# Designing a minibinder for a DUF1016 protein

The target, a DUF1016 domain-containing protein from Fischerella thermalis, or possibly one domain of it: MQHLQPASLPVPHTNVTKEWLKILTQASSFSGISGKKSPWGIMADLAYKVVSRWKNHPNYNLSGLAAASGISVDRLRLLARTAAFFLPKDRVMQLSIGHHIEVMRGDPDRALYWLHQAREKGWSSKDIRLAIDGDGDPRKYSWLRCGTMSLI

The starting binder, 90 residues long: MLDEFEKLAEELLEMFERFLKELREKLREKGLTYDEVFTELSKEYVRILRELRRNVKDEEDKELAKKVQDKLADEIMKFLEEVEEREEKR

Predicted structure:
Amino acid sequence: MQHLQPASLPVPHTNVTKEWLKILTQASSFSGISGKKSPWGIMADLAYKVVSRWKNHPNYNLSGLAAASGISVDRLRLLARTAAFFLPKDRVMQLSIGHHIEVMRGDPDRALYWLHQAREKGWSSKDIRLAIDGDGDPRKYSWLRCGTMSLI
Amino acid sequence: MLDEFEKLAEELLEMFERFLKELREKLREKGLTYDEVFTELSKEYVRILRELRRNVKDEEDKELAKKVQDKLADEIMKFLEEVEEREEKR
């Protein structure tokens, strides 16, 4: 039963077209949002859908999504990887995409632990990076000459 | 008398119709593939949607913008059906 839908079969043009136009419409909705944090999870799921459904497709790709959203292809790749890594229920939406990217750098088995630490302690994404490098203490590598902890 | 947003919406629809006419001429002259035609349609679709959203001021504008979105999508689907029919009759 699980073998009834080969992943490589062509999909009829009409269905693919409607799906792609819906994706472009959604992506265009986010391109006008000013400096406030948008719900990055929606864009991450759209980017993941594009790369997983149409890997290497000449038209249905992240470049098209970038044109519609105003988000760079490199940023969309990171968003897609984040969506692949974190199920929606595991994401901490009070934290930025930057927080999620930093925990993906470390041990995948501890990613949720670090996210919840950051939420509870009010850490920036830089604090998470320093904490992971410092075995749970972001202040271990925070130096006056770096000054980065005060510039966030 | 039409307000500024209604005039914009009408202008964008007219521009899209001219774009389709020009695209049909290119299709005949160069023999563009289905994927090439779809790419050009998608680019213009996105351009028009972004212009509409930049100029929305209230809920009435949002409702009109949705109607324009639907009309553009329908026209794109019809255009692509024509391209498919031509490829089958070759």

The site was mostly helical. It ran along the target from His13 to Ser31, past the hydrophobic Trp20, Leu21 and Leu24, and took in a stretch from His57 to Gly70. The binder met it with its second and third helices.

No binding experiments stand behind what follows: structures and outcomes alike were predictions. Each trial was built on the working design, the best so far, and compared with it.

## The helical face and its edges

Trial 1 was Leu49→Pro/Gln69→Asp/Met77→Phe. Leu49 had rested on the target's Ser28, Gln69 had grazed its Thr25, and Met77 had covered its Thr14, Thr17 and Lys18. These swaps yielded a binder predicted to be looser, with no reliable placement on the target. Proline disrupts helices and was a natural suspect, but it was not tested alone.

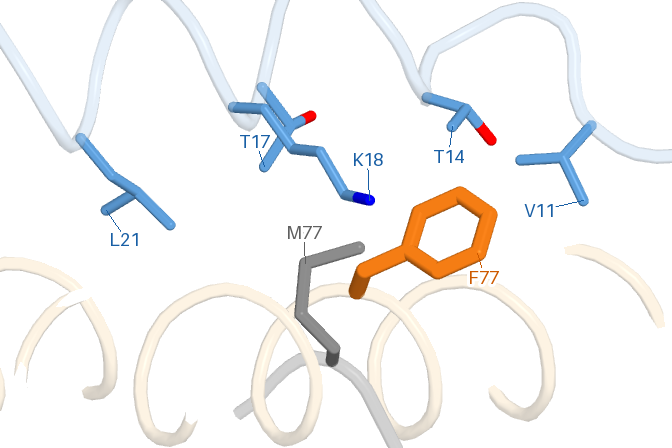
Met77→Phe near the target's Thr14, Thr17 and Lys18, with the old side chain in gray, the new one in orange and target residues in blue. In every panel, a dashed line is a polar contact in that particular model; some don't hold up in repeat predictions, and the text doesn't count them.

Trial 2 was Thr39→Val/Val46→Leu/Gln69→Asp. Thr39 had hydrogen-bonded to the target's Asn59, Val46 had lain against its Leu24 and Ala68, and Gln69 had brushed its Thr25. The combination seemed unfavorable to predicted binding, and the pose became uncertain. Valine resembles threonine in shape but lacks the hydroxyl, so a lost hydrogen bond may have contributed.

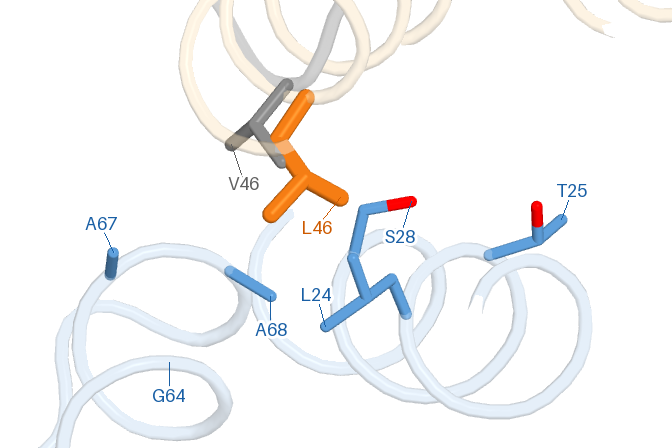
Val46→Leu near the target's Leu24, Ala67 and Ala68.

Trial 3 was Asp35→Leu/Ser42→Asp. Asp35 had leaned on and hydrogen-bonded to the target's Asn59, while Ser42 had only just reached its Trp20 and Leu24. Grafting these onto the working design loosened its modelled grip and left no dependable pose. Placing a charge beside those hydrophobic target residues could have been costly, as could removing a polar partner for Asn59.

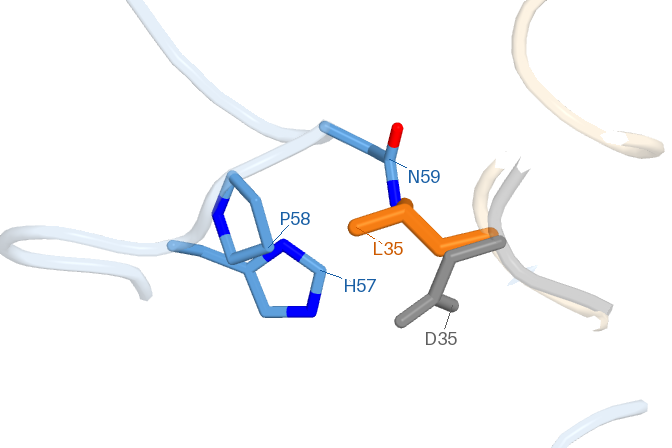
Asp35→Leu near the target's His57 and Asn59, with the variant laid onto the earlier pose.

In trial 4 the binder was changed by Tyr45→Lys/Ile76→Phe/Leu80→Ala. Tyr45 had covered the target's Leu21 and Leu24 and hydrogen-bonded to its Thr25. Ile76 had also met Leu21, and Leu80 had skimmed the target's Thr17. Predicted binding was impaired, and no clear arrangement emerged. Lysine probably made a poor substitute for a ring lying on leucines, though the other swaps may have shared the blame.

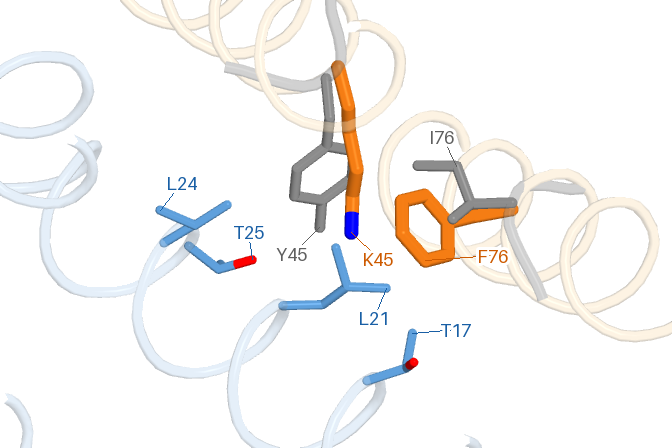
Tyr45→Lys/Ile76→Phe near the target's Leu21, Leu24 and Thr25, with the variant laid onto the earlier pose.

Trial 5 was Met77→Asn, at the side chain spanning the target's Thr14, Thr17 and Lys18. The computed verdict was destabilizing for binding, and the binder could not be placed with confidence. This lone swap suggested that the patch, despite its polar residues, suited a long, flexible, nonpolar partner. Threonine's methyl group and lysine's carbon chain both offer surface for one.

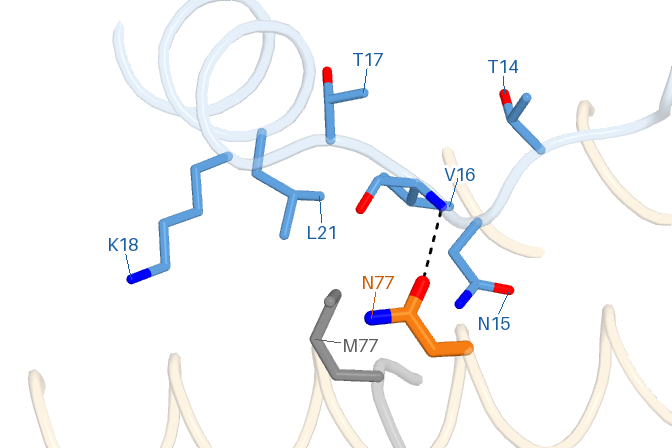
Met77→Asn near the target's Thr14, Thr17 and Lys18.

Trial 6 was Arg50→Tyr. The arginine had hydrogen-bonded to the target's backbone at Ala67 and Ala68. The swap was predicted to weaken binding, and the docking was unreliable. Exposed backbone carbonyls welcome a flexible, positively charged donor, a role that a rigid, neutral ring probably could not fill.

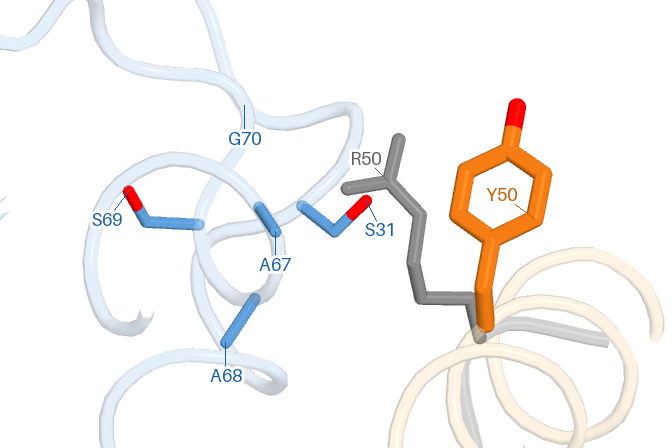
Arg50→Tyr near the target's Ala67 and Ala68.

## Around the target's Trp20, Leu21 and Ala67

Trial 7 was Ser42→Asn/Ala73→Ile. Both old residues were small: Ser42 had grazed the target's Trp20 and Leu24, and Ala73 its Leu21. The pair yielded a binder predicted to be tighter, which became the working design. Asn42 hydrogen-bonded to Trp20, and Ile73 settled against the target's Lys18 and Leu21. Both plausibly filled underused space, though their shares could not be separated.

Other contacts shifted too. The binder's Leu49 reached the target's Leu24 as Val46 left it, and Asp35 lost its bond to the target's Asn59. The binder's Arg53 moved off the target's Ser29 and bonded to its backbone at Ala68 and Ser69.

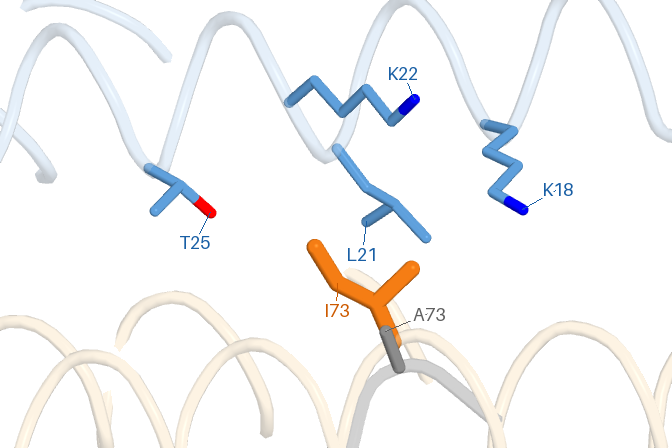
Ala73→Ile near the target's Lys18 and Leu21.

Trial 8 was Arg50→Lys, at a residue that by now only brushed the target's Ala67. It seemed inconsequential for predicted binding and was not kept. Lys50 lightly touched the target's Ala67 and Ala68. The binder's Asp35 regained its bond to the target's Asn59, while Tyr34 lost the target's His13 and Thr17, among other shifts. Keeping a long, positive side chain may have been enough here.

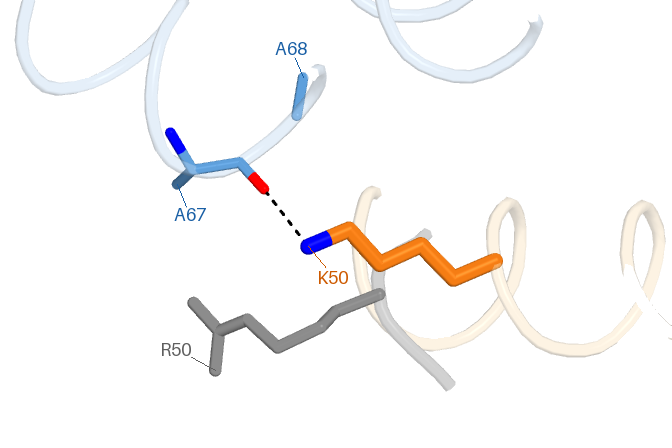
Arg50→Lys near the target's Ala67 and Ala68.

Trial 9 was Asn42→His/Leu49→Phe/Arg50→Lys. Asn42 had bonded to the target's Trp20, Leu49 had lain on its Leu24 and Ser28, and Arg50 had skimmed its Ala67. Grafting these on greatly loosened the predicted grip, leaving no trustworthy pose. Since Lys50 alone had been tolerated, suspicion fell on the two new rings, either of which might have crowded the interface.

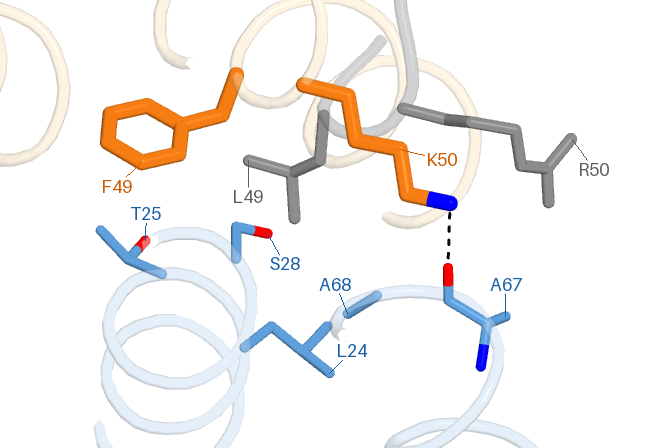
Leu49→Phe/Arg50→Lys near the target's Leu24, Ser28 and Ala67.

## The binder's aromatic residues and their neighbors

In trial 10 the binder was changed by Phe38→Met/Ile76→Leu. Phe38 had nestled among the target's Thr17, Trp20, Asn59 and Tyr60, and Ile76 had met its Leu21. A large impairment of predicted binding followed, with the binder's position unresolved. Both swaps kept hydrophobic character, so shape probably mattered, whether the flat ring at 38, the branching at 76, or both.

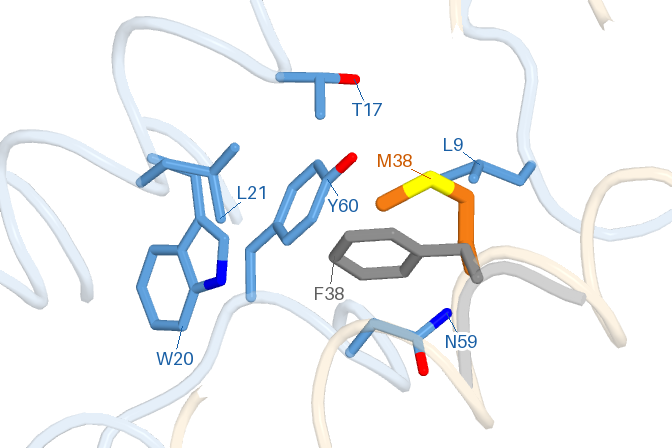
Phe38→Met near the target's Thr17, Trp20 and Tyr60.

Trial 11 was Tyr34→Ala/Ile76→Gly/Glu84→Asp. Tyr34 had rested on the target's His13 and hydrogen-bonded to its Thr17, Ile76 had contacted its Leu21, and Glu84 had grazed its His13 and Thr14. The computed verdict was strongly destabilizing for binding. The binder took a different pose, in which Asp84 formed a salt bridge with the target's Arg139, Ala34 brushed that arginine, and Gly76 brushed the target's Trp143. Stripping away two large side chains likely undermined the original fit, and the new salt bridge evidently did not compensate.

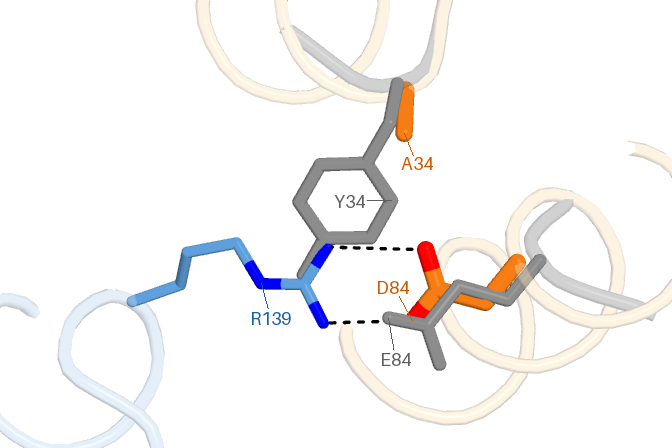
Tyr34→Ala/Glu84→Asp near the target's Arg139, with the old binder laid onto the new pose.

Trial 12 was Tyr34→Thr/Tyr45→Gln/Met77→His. Tyr34 had engaged the target's His13 and Thr17, Tyr45 its Leu21 and Thr25, and Met77 its Thr14, Thr17 and Lys18. The swaps were predicted to weaken binding greatly, and no convincing complex formed. The replacements could all make hydrogen bonds, but probably could not supply the lost nonpolar surface.

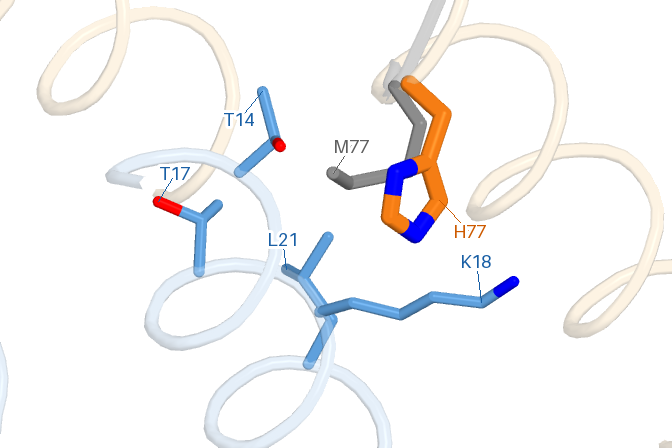
Met77→His near the target's Thr14, Thr17 and Lys18, with the variant laid onto the earlier pose.

Trial 13 was Phe38→Ile/Val46→Met/Glu84→Leu. Phe38 had sat against the target's Trp20 and Tyr60, Val46 against its Ala67, and Glu84 at the fringe by its His13 and Thr14. These yielded a binder predicted to be much looser, with a doubtful pose. Losing the ring from that aromatic corner was again a plausible cause, though not an isolated one.

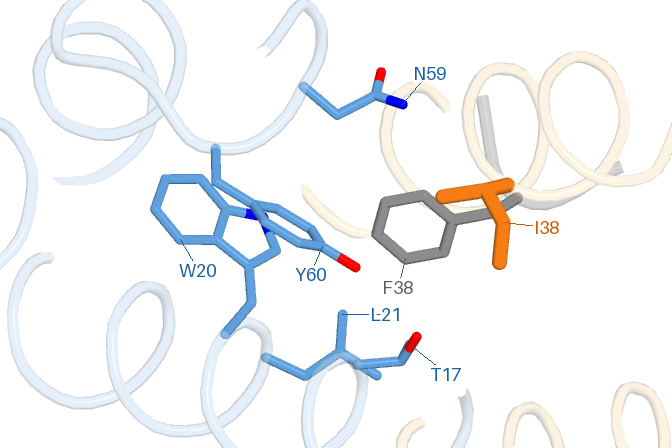
Phe38→Ile near the target's Thr17, Trp20 and Tyr60, with the variant laid onto the earlier pose.

Trial 14 was Tyr34→His/Phe38→Ile/Arg50→Lys. The two rings had flanked the target's Thr17, and Arg50 had just reached its Ala67. The set seemed highly unfavorable to predicted binding and gave no reliable pose. With Lys50 neutral alone, the ring positions were the likelier source: histidine lacks tyrosine's reach, and isoleucine lacks phenylalanine's flat face.

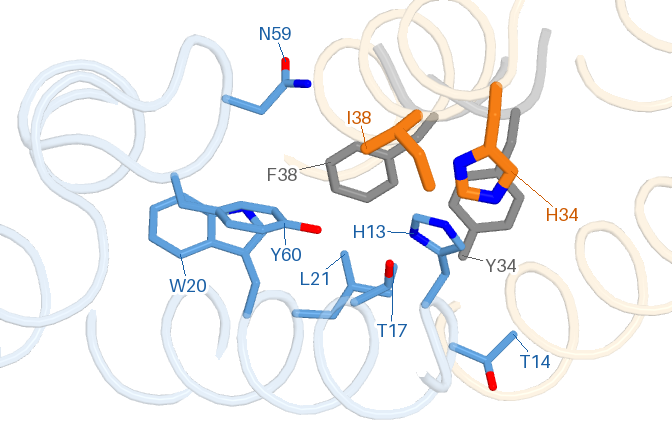
Tyr34→His/Phe38→Ile near the target's His13, Thr17 and Trp20, with the variant laid onto the earlier pose.

## Along the second helix and away from the contact surface

Trial 15 was Thr39→Ser/Leu49→Phe/Arg53→Leu. Thr39 had bonded to the target's Asn59, Leu49 had covered its Leu24 and Ser28, and Arg53 had bonded to its backbone at Ala68 and Ser69. Grafting these on sharply loosened the modelled grip, and the placement was uncertain. Leucine's side chain cannot make arginine's hydrogen bonds, and Phe49 may also have been too bulky.

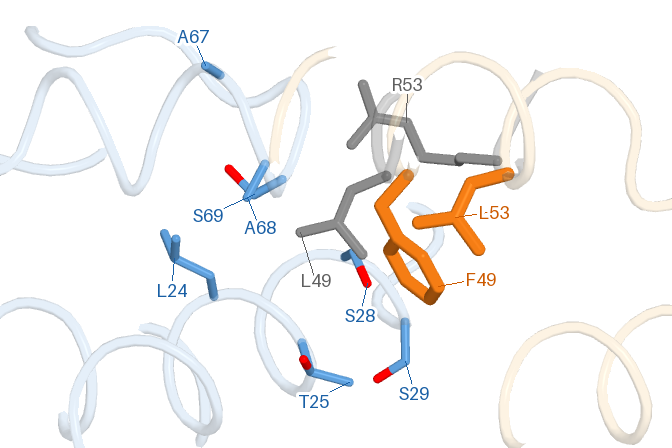
Leu49→Phe/Arg53→Leu near the target's Leu24, Ser28, Ala68 and Ser69, with the variant laid onto the earlier pose.

In trial 16 the binder was changed by Leu72→Ala, at a third-helix residue with no lasting target contact. Predicted binding was enhanced, and this became the working design. Ala72 made no lasting contact either, so the contacts did not explain the gain. An adjustment in the binder's own packing was one possibility.

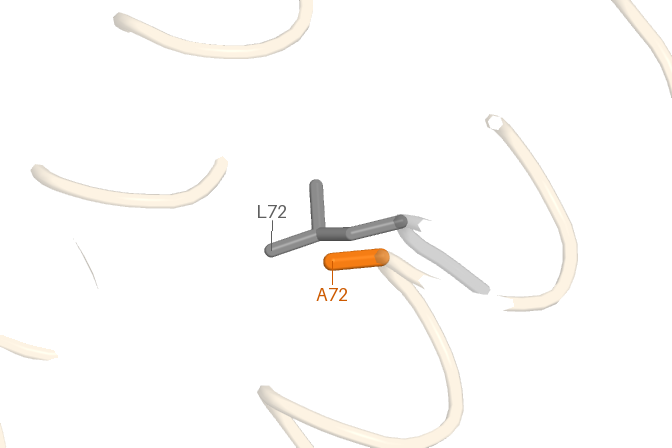
Leu72→Ala, with no target residue close enough to be drawn.

Trial 17 was Met1→Gly/Asp35→Glu/Val46→Ile. Neither Met1, at the binder's tip, nor Asp35 had held a steady target contact, while Val46 had rested on the target's Ala67. The computed verdict was stabilizing for binding, and all three swaps were kept. Gly1 stayed clear, Glu35 brushed the target's His57 and Asn59, and Ile46 fitted against its Leu24, Gly64 and Ala67. Isoleucine keeps valine's branching near the backbone and adds a carbon, which may have filled that space, though it was never tested alone.

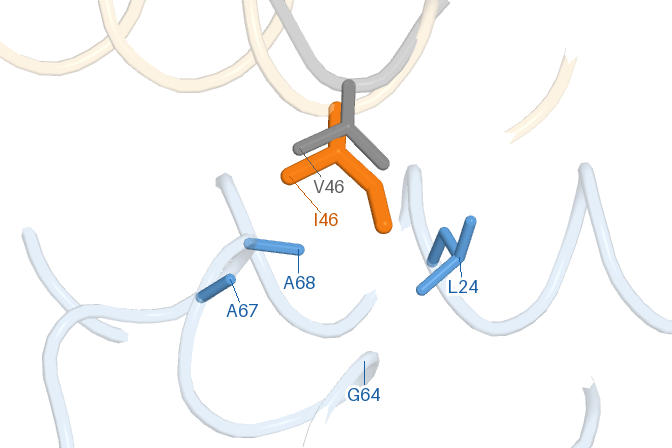
Val46→Ile near the target's Leu24, Gly64 and Ala67.

## What this target wanted

The best design overall came from trial 17 and carried Met1→Gly/Asp35→Glu/Ser42→Asn/Val46→Ile/Leu72→Ala/Ala73→Ile. It was predicted to bind far better than the start, with a confidently modelled interface.

Its sequence: GLDEFEKLAEELLEMFERFLKELREKLREKGLTYEEVFTELNKEYIRILRELRRNVKDEEDKELAKKVQDKAIDEIMKFLEEVEEREEKR

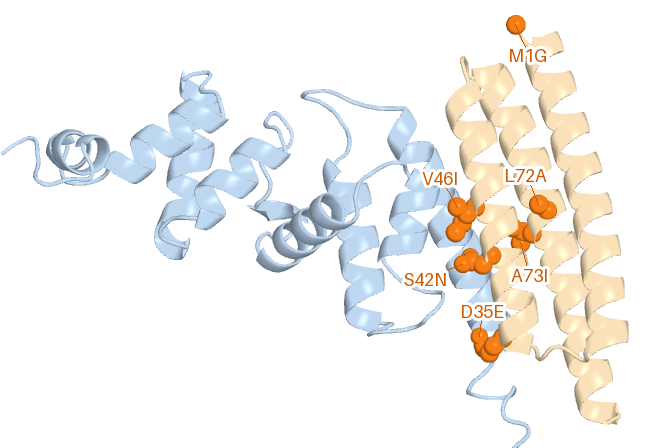
The whole final complex, with the target in pale blue, the binder in pale orange and the side chains that differ from the start as orange spheres.

The predictions favored a nonpolar center. The binder's Tyr45, Ile73 and Ile76 surrounded the target's Leu21, while Ile46 and Leu49 covered its Leu24. The binder's Phe38 offered a flat ring to the target's Trp20 and Tyr60, flexible Met77 lay over its Thr14 and Lys18, and Leu80 met its Thr17.

Around that center they favored well-placed hydrogen bonds: from the binder's Tyr34 to the target's Thr17, Thr39 to Asn59, Asn42 to Trp20, Tyr45 to Thr25, and Arg53 to Ser31 and the Ala68 backbone. Binder position 50 suited a long, positive side chain, either arginine or lysine.

The clearest things to avoid were asparagine at binder position 77 and tyrosine at 50, each unfavorable alone. On the less direct evidence of combined swaps, the predictions also disfavored replacing the binder's rings at 34, 38 and 45, reshaping Ile76, putting proline or phenylalanine at 49, or removing Arg53. Where a small residue left room, as at 42, 46 and 73, they favored modest growth of the right shape and chemistry, since size alone was no guide.